Q: The target is a DUF302 domain-containing protein from the Terrabacteria group.

Target sequence: MFHYTVSTTKSLDEAIAALGGALKERSFGVLWELDMASKLHEKGVDYNGSFRVLEVCNPKVAKEVLEHNDLAGYFLPCKIVVYTDKNGSNQIGLTNPTALMSLVGDEKLSAIATDIEKTLKEAIDAAR

Starting binder: SGTVIPSIVIYPDDNNNPVAFVYVRIEDDGGLSEEEKKKLEEEADKAYEEALKLAKKIVEKLKQ

The predicted pose of the binder on its target:
């Protein structure tokens, strides 16, 4: 399975704030946030949904990954999505680093991805 | 200076199938000339198109 996604009763803003705290406790920071509705509106595209992307990073881990294999750069930083589904349910989702790094075919990256994935799932569970 | 950063986001649709979207952001320190800004925008357009091709391949592999 390529993702870990959980529902929350929090608003998207509350979920994102909780994620920021949970990530910080685990040595991850939010580098950048994309508000998809705002971005599509900038481009003149109507979009009535709510979809937010957080780019998250542990700088020490990112350095280790990129020094080992440049191809991992296509999948970094890790992304956590926070969105409202078609039923109005708010979701917090992770694209599993292990699924992405398996495409690179590097055993050390797969081991690092396992640790990253465990940590990010814990942060999501704490934030939900 | 300026850097073009493409990103691919993959998430599940309602049927738990992988779908992707792509965005490109530009990071700069400020102080870029109009020529430098135009060059970065051209690089961003190219990066977007290459990221779309890669995203399609990733989605196809994850379905297997």
């Amino acid at each position: 399975m390529f993702h870990y996604t959980v529902s929350t009763t929090k608003s998207l803003d509350e979920a994102i704030a909780a994620l920021g705290g949970a990530l910080k406790e685990r040595s991850f920071g939010v580098l950048w946030e994309l508000d998809m509705a705002s971005k599509l509106h900038e481009k003149g595209v109507d979009y009535n949904g709510s979809f937010r992307v957080l780019e998250v990073c542990n700088p020490k881990v990112a350095k280790e990954v990129l020094e080992h294999n440049d191809l991992a750069g296509y999948f970094l930083p890790c992304k956590i999505v926070v969105y409202t589904d078609k039923n109005g349910s708010n979701q917090i989702g992770l694209t599993n680093p292990t699924a992405l790094m398996s495409l690179v075919g590097d055993e050390k990256l797969s081991a690092i991805a396992t640790d990253i994935e465990k940590t990010l799932k814990e942060a999501i569970d704490a934030a939900r | 200076s300026g850097t073009v950063i493409p990103s691919i986001v993959i998430y599940p649709d309602d049927n738990n199938n992988p779908v992707a979207f792509v965005y490109v952001r530009i990071e700069d320190d400020g102080g870029l000339s109009e020529e430098e800004k135009k060059k970065l925008e051209e690089e961003a357009d190219k990066a977007y198109e290459e990221a779309l091709k890669l995203a399609k391949k990733i989605v196809e592999k994850l379905k297997q």

All structures and binding effects here are computed, not measured.

Up, down or flat: how does Y11E+N17D affect predicted binding?

A: Down, so the starting binder remains the reference. Its Y11, on the first strand, rests against the target's F51, while N17, on the second, only grazes the target's F2. The candidate has no reliable modelled placement. A charged glutamate may be a poor partner for F51, though either swap could be responsible.

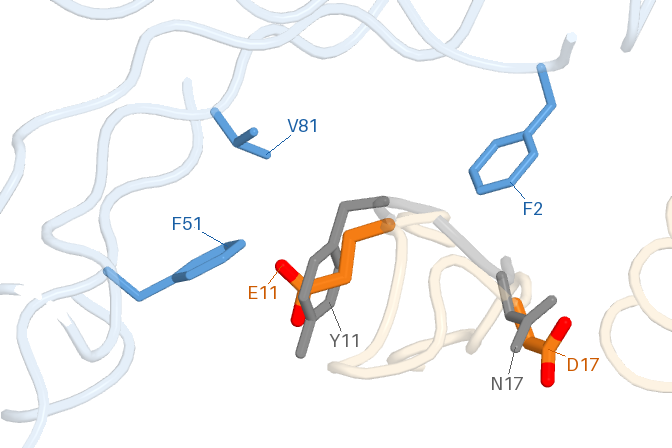
Y11E+N17D near the target's F2, F51 and V81, with old side chains gray, new ones orange and target residues blue. Each close-up shows one of several predicted models, with close polar atoms joined by dashes; the text follows the consensus of the predictions, so the two can differ.

Q: What does N16M+R25K do to binding?

A: Nothing notable is predicted, and the reference stays. On the binder's second strand, methionine at 16 gives up a hydrogen bond to the target's H3 and only brushes F2 and H3. Lysine at 25 does what arginine did, lying against the target's W32 and forming a salt bridge with E55.

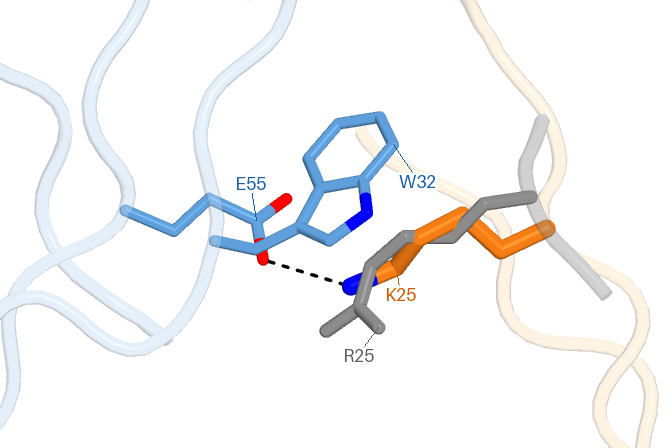
R25K beside the target's W32 and E55.

Q: Does D14M+Y23W+L54F improve affinity?

A: No, predicted affinity is steady, so none is kept. Loop residue 14 loses its salt bridge to the target's K86 but lies against D85 and K86. On the second strand, tryptophan at 23 keeps the target's W32 and L34 and reaches K79, without tyrosine's hydrogen bond to E55. On the helix, phenylalanine at 54 touches the target's F75 as well as Y74. Added packing may offset the lost polar bonds.

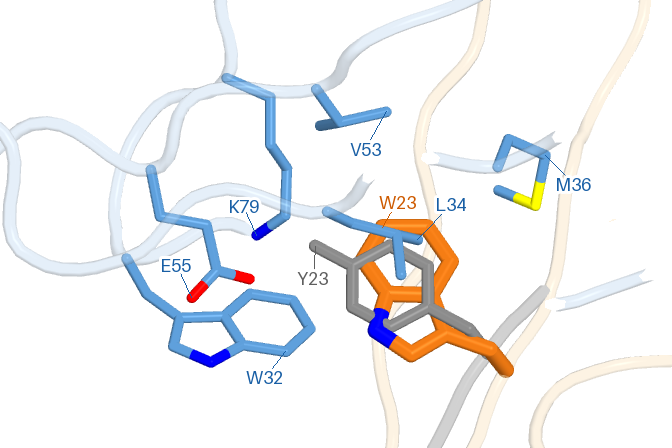
Y23W among the target's W32, L34, V53, E55 and K79.

Q: Does P12F+P18N weaken or strengthen binding?

A: It weakens predicted binding and is set aside. In the reference, both strand prolines touch the target's F2, and P12 also meets H3. The candidate cannot be placed with confidence. The prolines may supply both a snug nonpolar surface and a useful backbone shape.

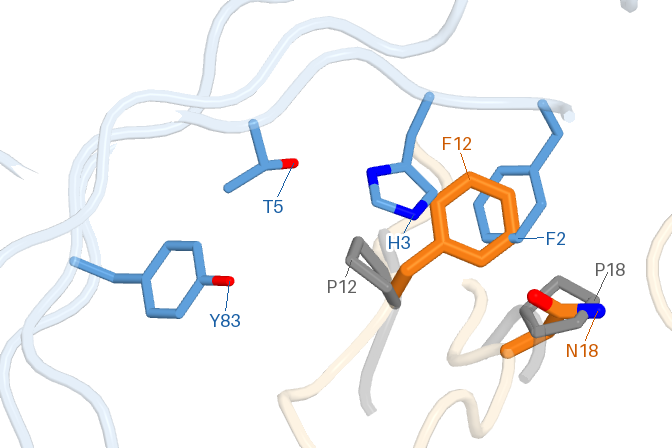
P12F+P18N laid onto the reference pose, near the target's F2, H3 and Y83.

Q: Up, down or flat for N17T+Y23F?

A: Flat in the prediction, leaving the reference unchanged. Threonine at 17 skims the target's F2, as asparagine did. Phenylalanine at 23 still sits against the target's W32 and L34 but lacks the hydroxyl that bonded to E55. This suggests that the ring matters more than that bond.

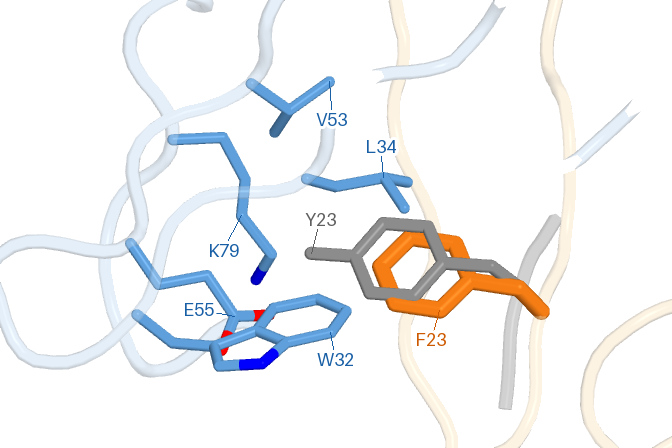
Y23F beside the target's W32, L34 and E55.

Q: What does L54M+I58A do to binding?

A: It strengthens predicted binding, and this becomes the reference. Both swaps are on the helix. Methionine at 54 keeps leucine's contact with the target's Y74, while alanine at 58 keeps F75 but lets go of L103. Elsewhere, the binder's I8 gains a backbone-to-backbone hydrogen bond with Y74 and contact with F75, and its L62 reaches L103. A smaller residue beside a flexible one may let the binder settle closer, but their effects cannot be separated.

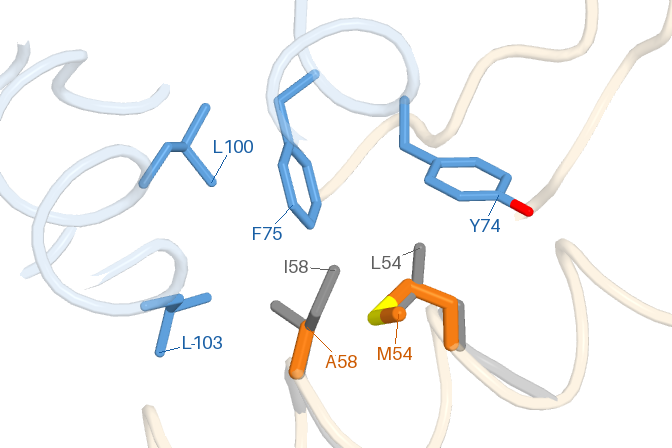
L54M+I58A facing the target's Y74, F75 and L103.

Q: Does Y23S+R25P improve affinity?

A: No, predicted affinity drops sharply, and the candidate is discarded without a dependable pose. The binder's Y23 and R25 both lean on the target's W32 and bond to E55. Serine removes the ring, while proline removes the charge and a backbone hydrogen-bond donor, which could disrupt the strand.

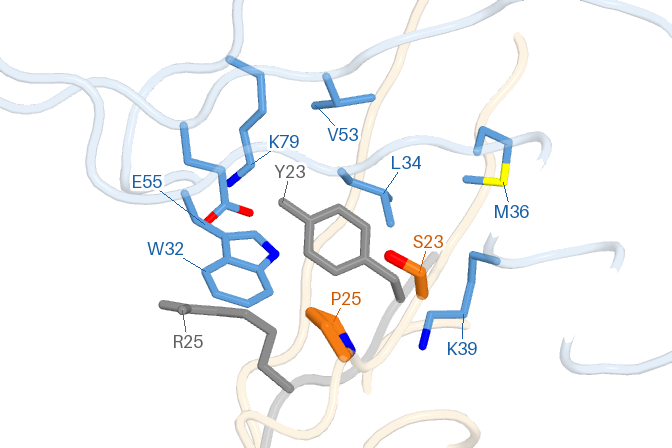
Y23S+R25P near the target's W32, L34 and E55.

Q: Does Y11I+Y23F+R25I weaken or strengthen binding?

A: It is predicted to weaken it, so the reference stands. Isoleucine at 11 touches the target's F51 and now V81, and positions 23 and 25 keep their contact with W32. However, both lose their bonds to the target's E55, and the binder's I8 loses its backbone bond to Y74. Y23F was tolerated alongside arginine, so stripping E55 of both partners may be the cost, though Y11I could contribute.

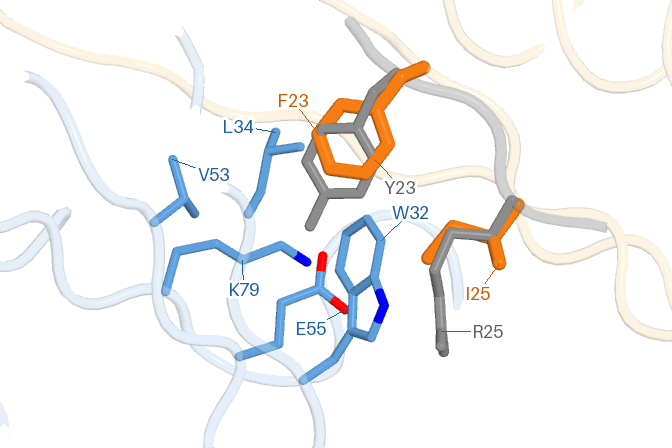
Y23F+R25I beside the target's W32, L34 and E55.

Q: Up, down or flat for I8V+A58V?

A: Down in the model, and neither is kept. On the first strand, I8 nestled against the target's Y74 and F75 and bonded to the Y74 backbone. The shorter valine only grazes Y74 and K79. Valine at 58 regains the target's L103, but its bulk may undo the closer fit that came with alanine.

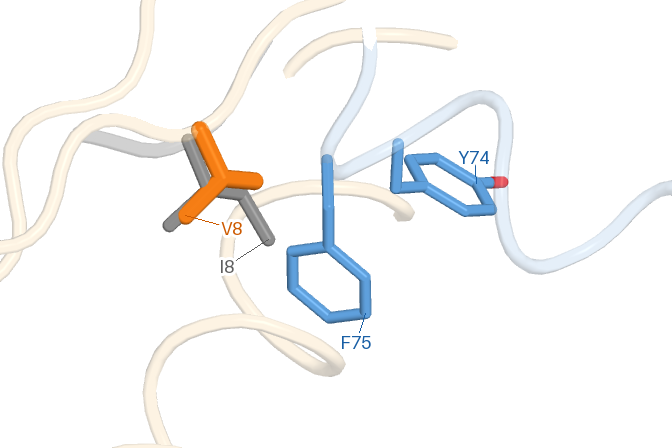
I8V near the target's Y74 and F75.

Q: What does P12K+Y23N+L62K do to binding?

A: It greatly weakens predicted binding and is dropped, with no trustworthy placement. In the reference, P12 meets the target's F2 and H3, Y23 covers W32 and L34, and the helix residue L62 touches F2 and L103. All become charged or small and polar, which probably suits these largely nonpolar surfaces poorly.

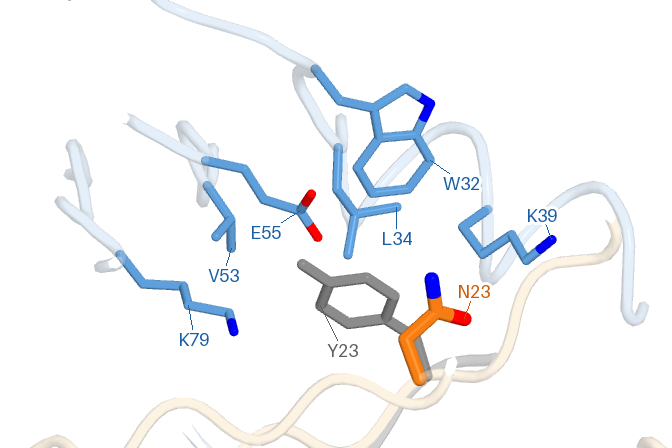
Y23N laid onto the reference pose, near the target's W32, L34 and E55.

Q: Does I10M+Y11L improve affinity?

A: No, computed affinity falls, and the reference stays. On the first strand, I10 touches the target's F2 and makes a backbone hydrogen bond to T95, while Y11 meets F51. The candidate's pose is uncertain, so contacts cannot explain the loss. Both replacements are hydrophobic, which hints that shape or strand preference also matters.

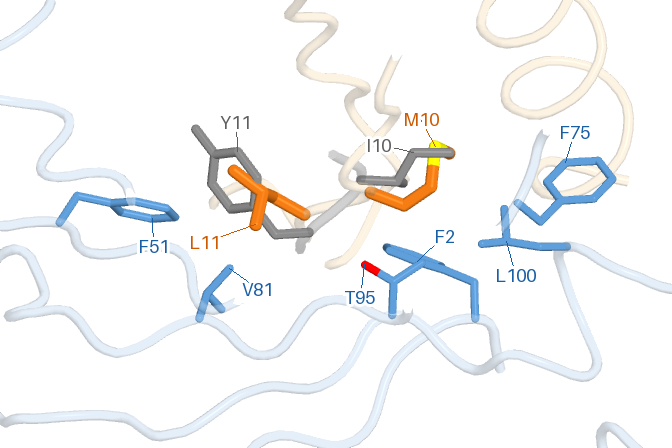
I10M+Y11L near the target's F2, F51 and T95.

Q: Does Y11F+P18E+Y23K weaken or strengthen binding?

A: It weakens it severely in the prediction, which finds no convincing pose, so it is not kept. Phenylalanine preserves the ring that faced the target's F51, but charges replace P18 against F2 and Y23 against W32 and L34. Lysine could in principle pair with the target's E55, yet it cannot supply a flat aromatic face. No single swap can be blamed.

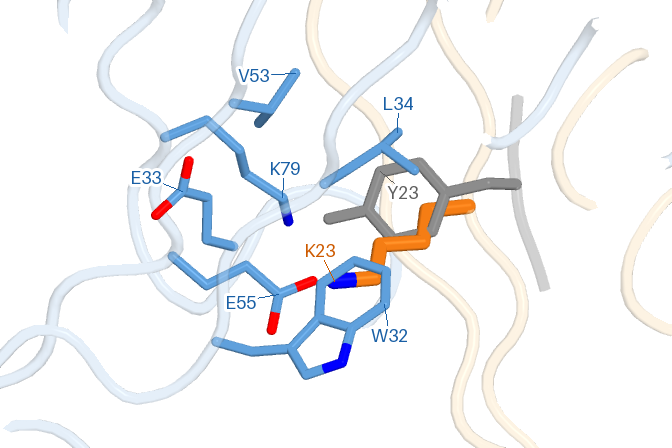
Y23K laid onto the reference pose, near the target's W32, L34 and E55.

Q: Up, down or flat for F21I+R25K?

A: Up, as predicted, making this the new reference. On the second strand, isoleucine at 21 keeps the target's M36 and F51 but loses V53. Lysine at 25 retains W32 and the E55 salt bridge, and the binder's V9 gains the target's K79. Isoleucine favors strands, which might help, but the contacts do not clearly explain the gain, and neither swap appears alone.

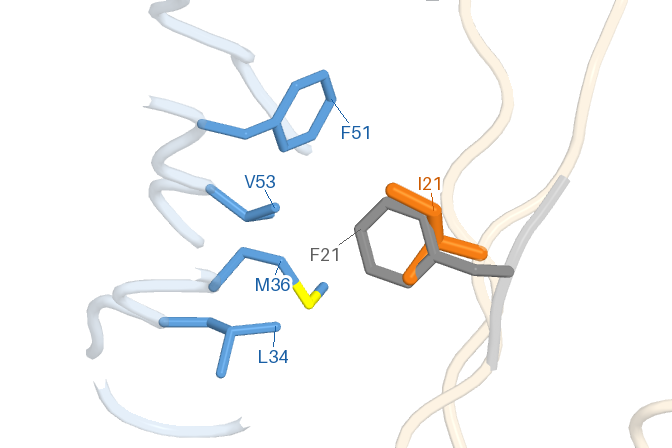
F21I among the target's L34, M36, F51 and V53.

Q: What does V9I+K25Q do to binding?

A: Modelled binding becomes much weaker, with no reliable pose, and the reference holds. The binder's V9, on the first strand, fits against the target's V53 and K79, where an extra carbon may crowd it. Glutamine at 25 can form hydrogen bonds but has no charge for the salt bridge to E55. Either could account for the fall.

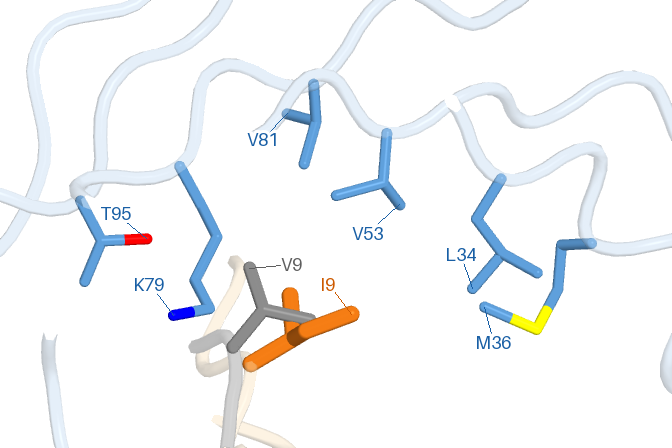
V9I among the target's V53, K79, V81 and T95.

Q: Does I8M+I21F+A51M improve affinity?

A: Yes, predicted affinity improves, and all three enter the reference. Methionine at 8 keeps the target's F75, and its backbone now bonds to K79 instead of Y74. The restored phenylalanine at 21 leaves the target's F51 and spreads over L34, M36, K39 and L40. On the helix, methionine at 51 touches Y74, as alanine did. The binder's S7 and E50 gain hydrogen bonds to K79 and Y74 respectively, and M54 reaches F75, although some contacts go, including L62 with L103. The gain may reflect this wider refitting.

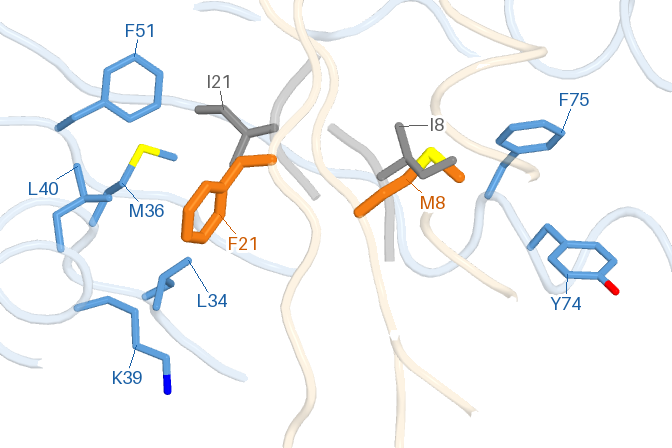
I8M+I21F near the target's L34, M36, K39, L40, Y74 and F75.

Q: Does S7W+M8W+V9Y weaken or strengthen binding?

A: It is expected to weaken it greatly, and the reference is unchanged. The binder's S7 and the backbone of M8 bond to the target's K79, M8 touches F75, and V9 meets V53 and K79. The candidate has no credible placement, probably because three large rings overfill the space along this strand.

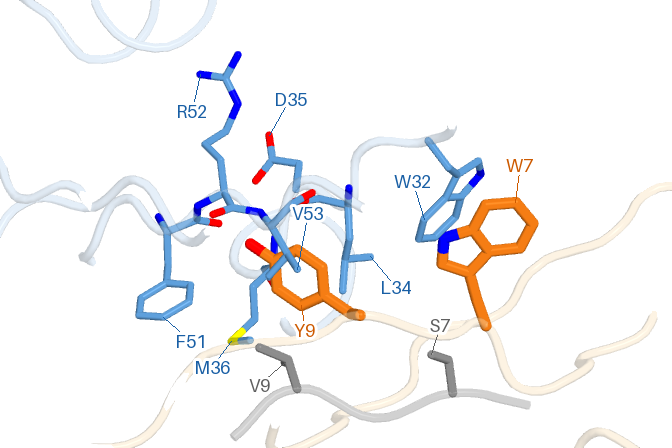
S7W+V9Y laid onto the reference pose, near the target's W32, L34, M36 and V53.

Q: Which design is best overall?

A: The one carrying I8M+R25K+A51M+L54M+I58A, with position 21 back at phenylalanine. It is predicted to bind far better than the starting binder, and its interface is modelled with confidence.

Final binder: SGTVIPSMVIYPDDNNNPVAFVYVKIEDDGGLSEEEKKKLEEEADKAYEEMLKMAKKAVEKLKQ

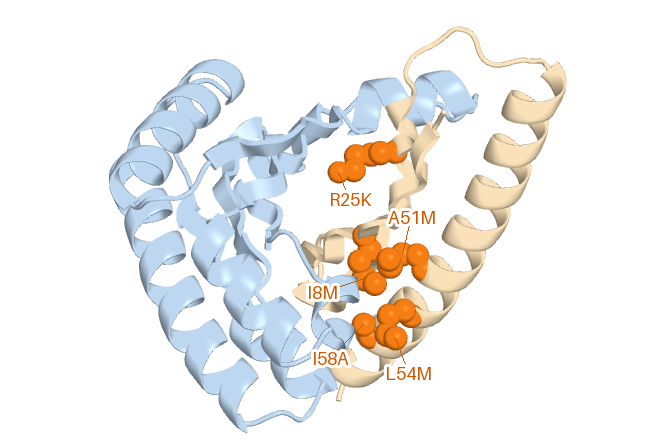
The final complex, with the target pale blue, the binder pale orange and side chains that differ from the start as orange spheres.

Q: What does this target want from a binder?

A: The predictions favor a close, largely nonpolar fit from two strands and a helix, though swaps came in groups and individual roles are inferred. On the binder's first strand, they favor small S7 and V9 by the target's K79, M8 against F75, I10 with its backbone bonded to T95, and Y11 against F51. The binder's P12, P18 and L62 cover the target's F2.

On the second strand, they favor a hydrophobic residue at 21 by the target's M36, an aromatic ring at 23 over W32 and L34, and lysine or arginine at 25 to pair with E55. On the helix, they favor methionines at 51 and 54 around the target's Y74, with a small alanine at 58 by F75. Binder positions 14, 16 and 17 appear more forgiving.

They argue against crowding positions 7 to 9, replacing the prolines at 12 and 18, putting charges against the nonpolar patches, and losing the ring at 23 or the positive charge at 25.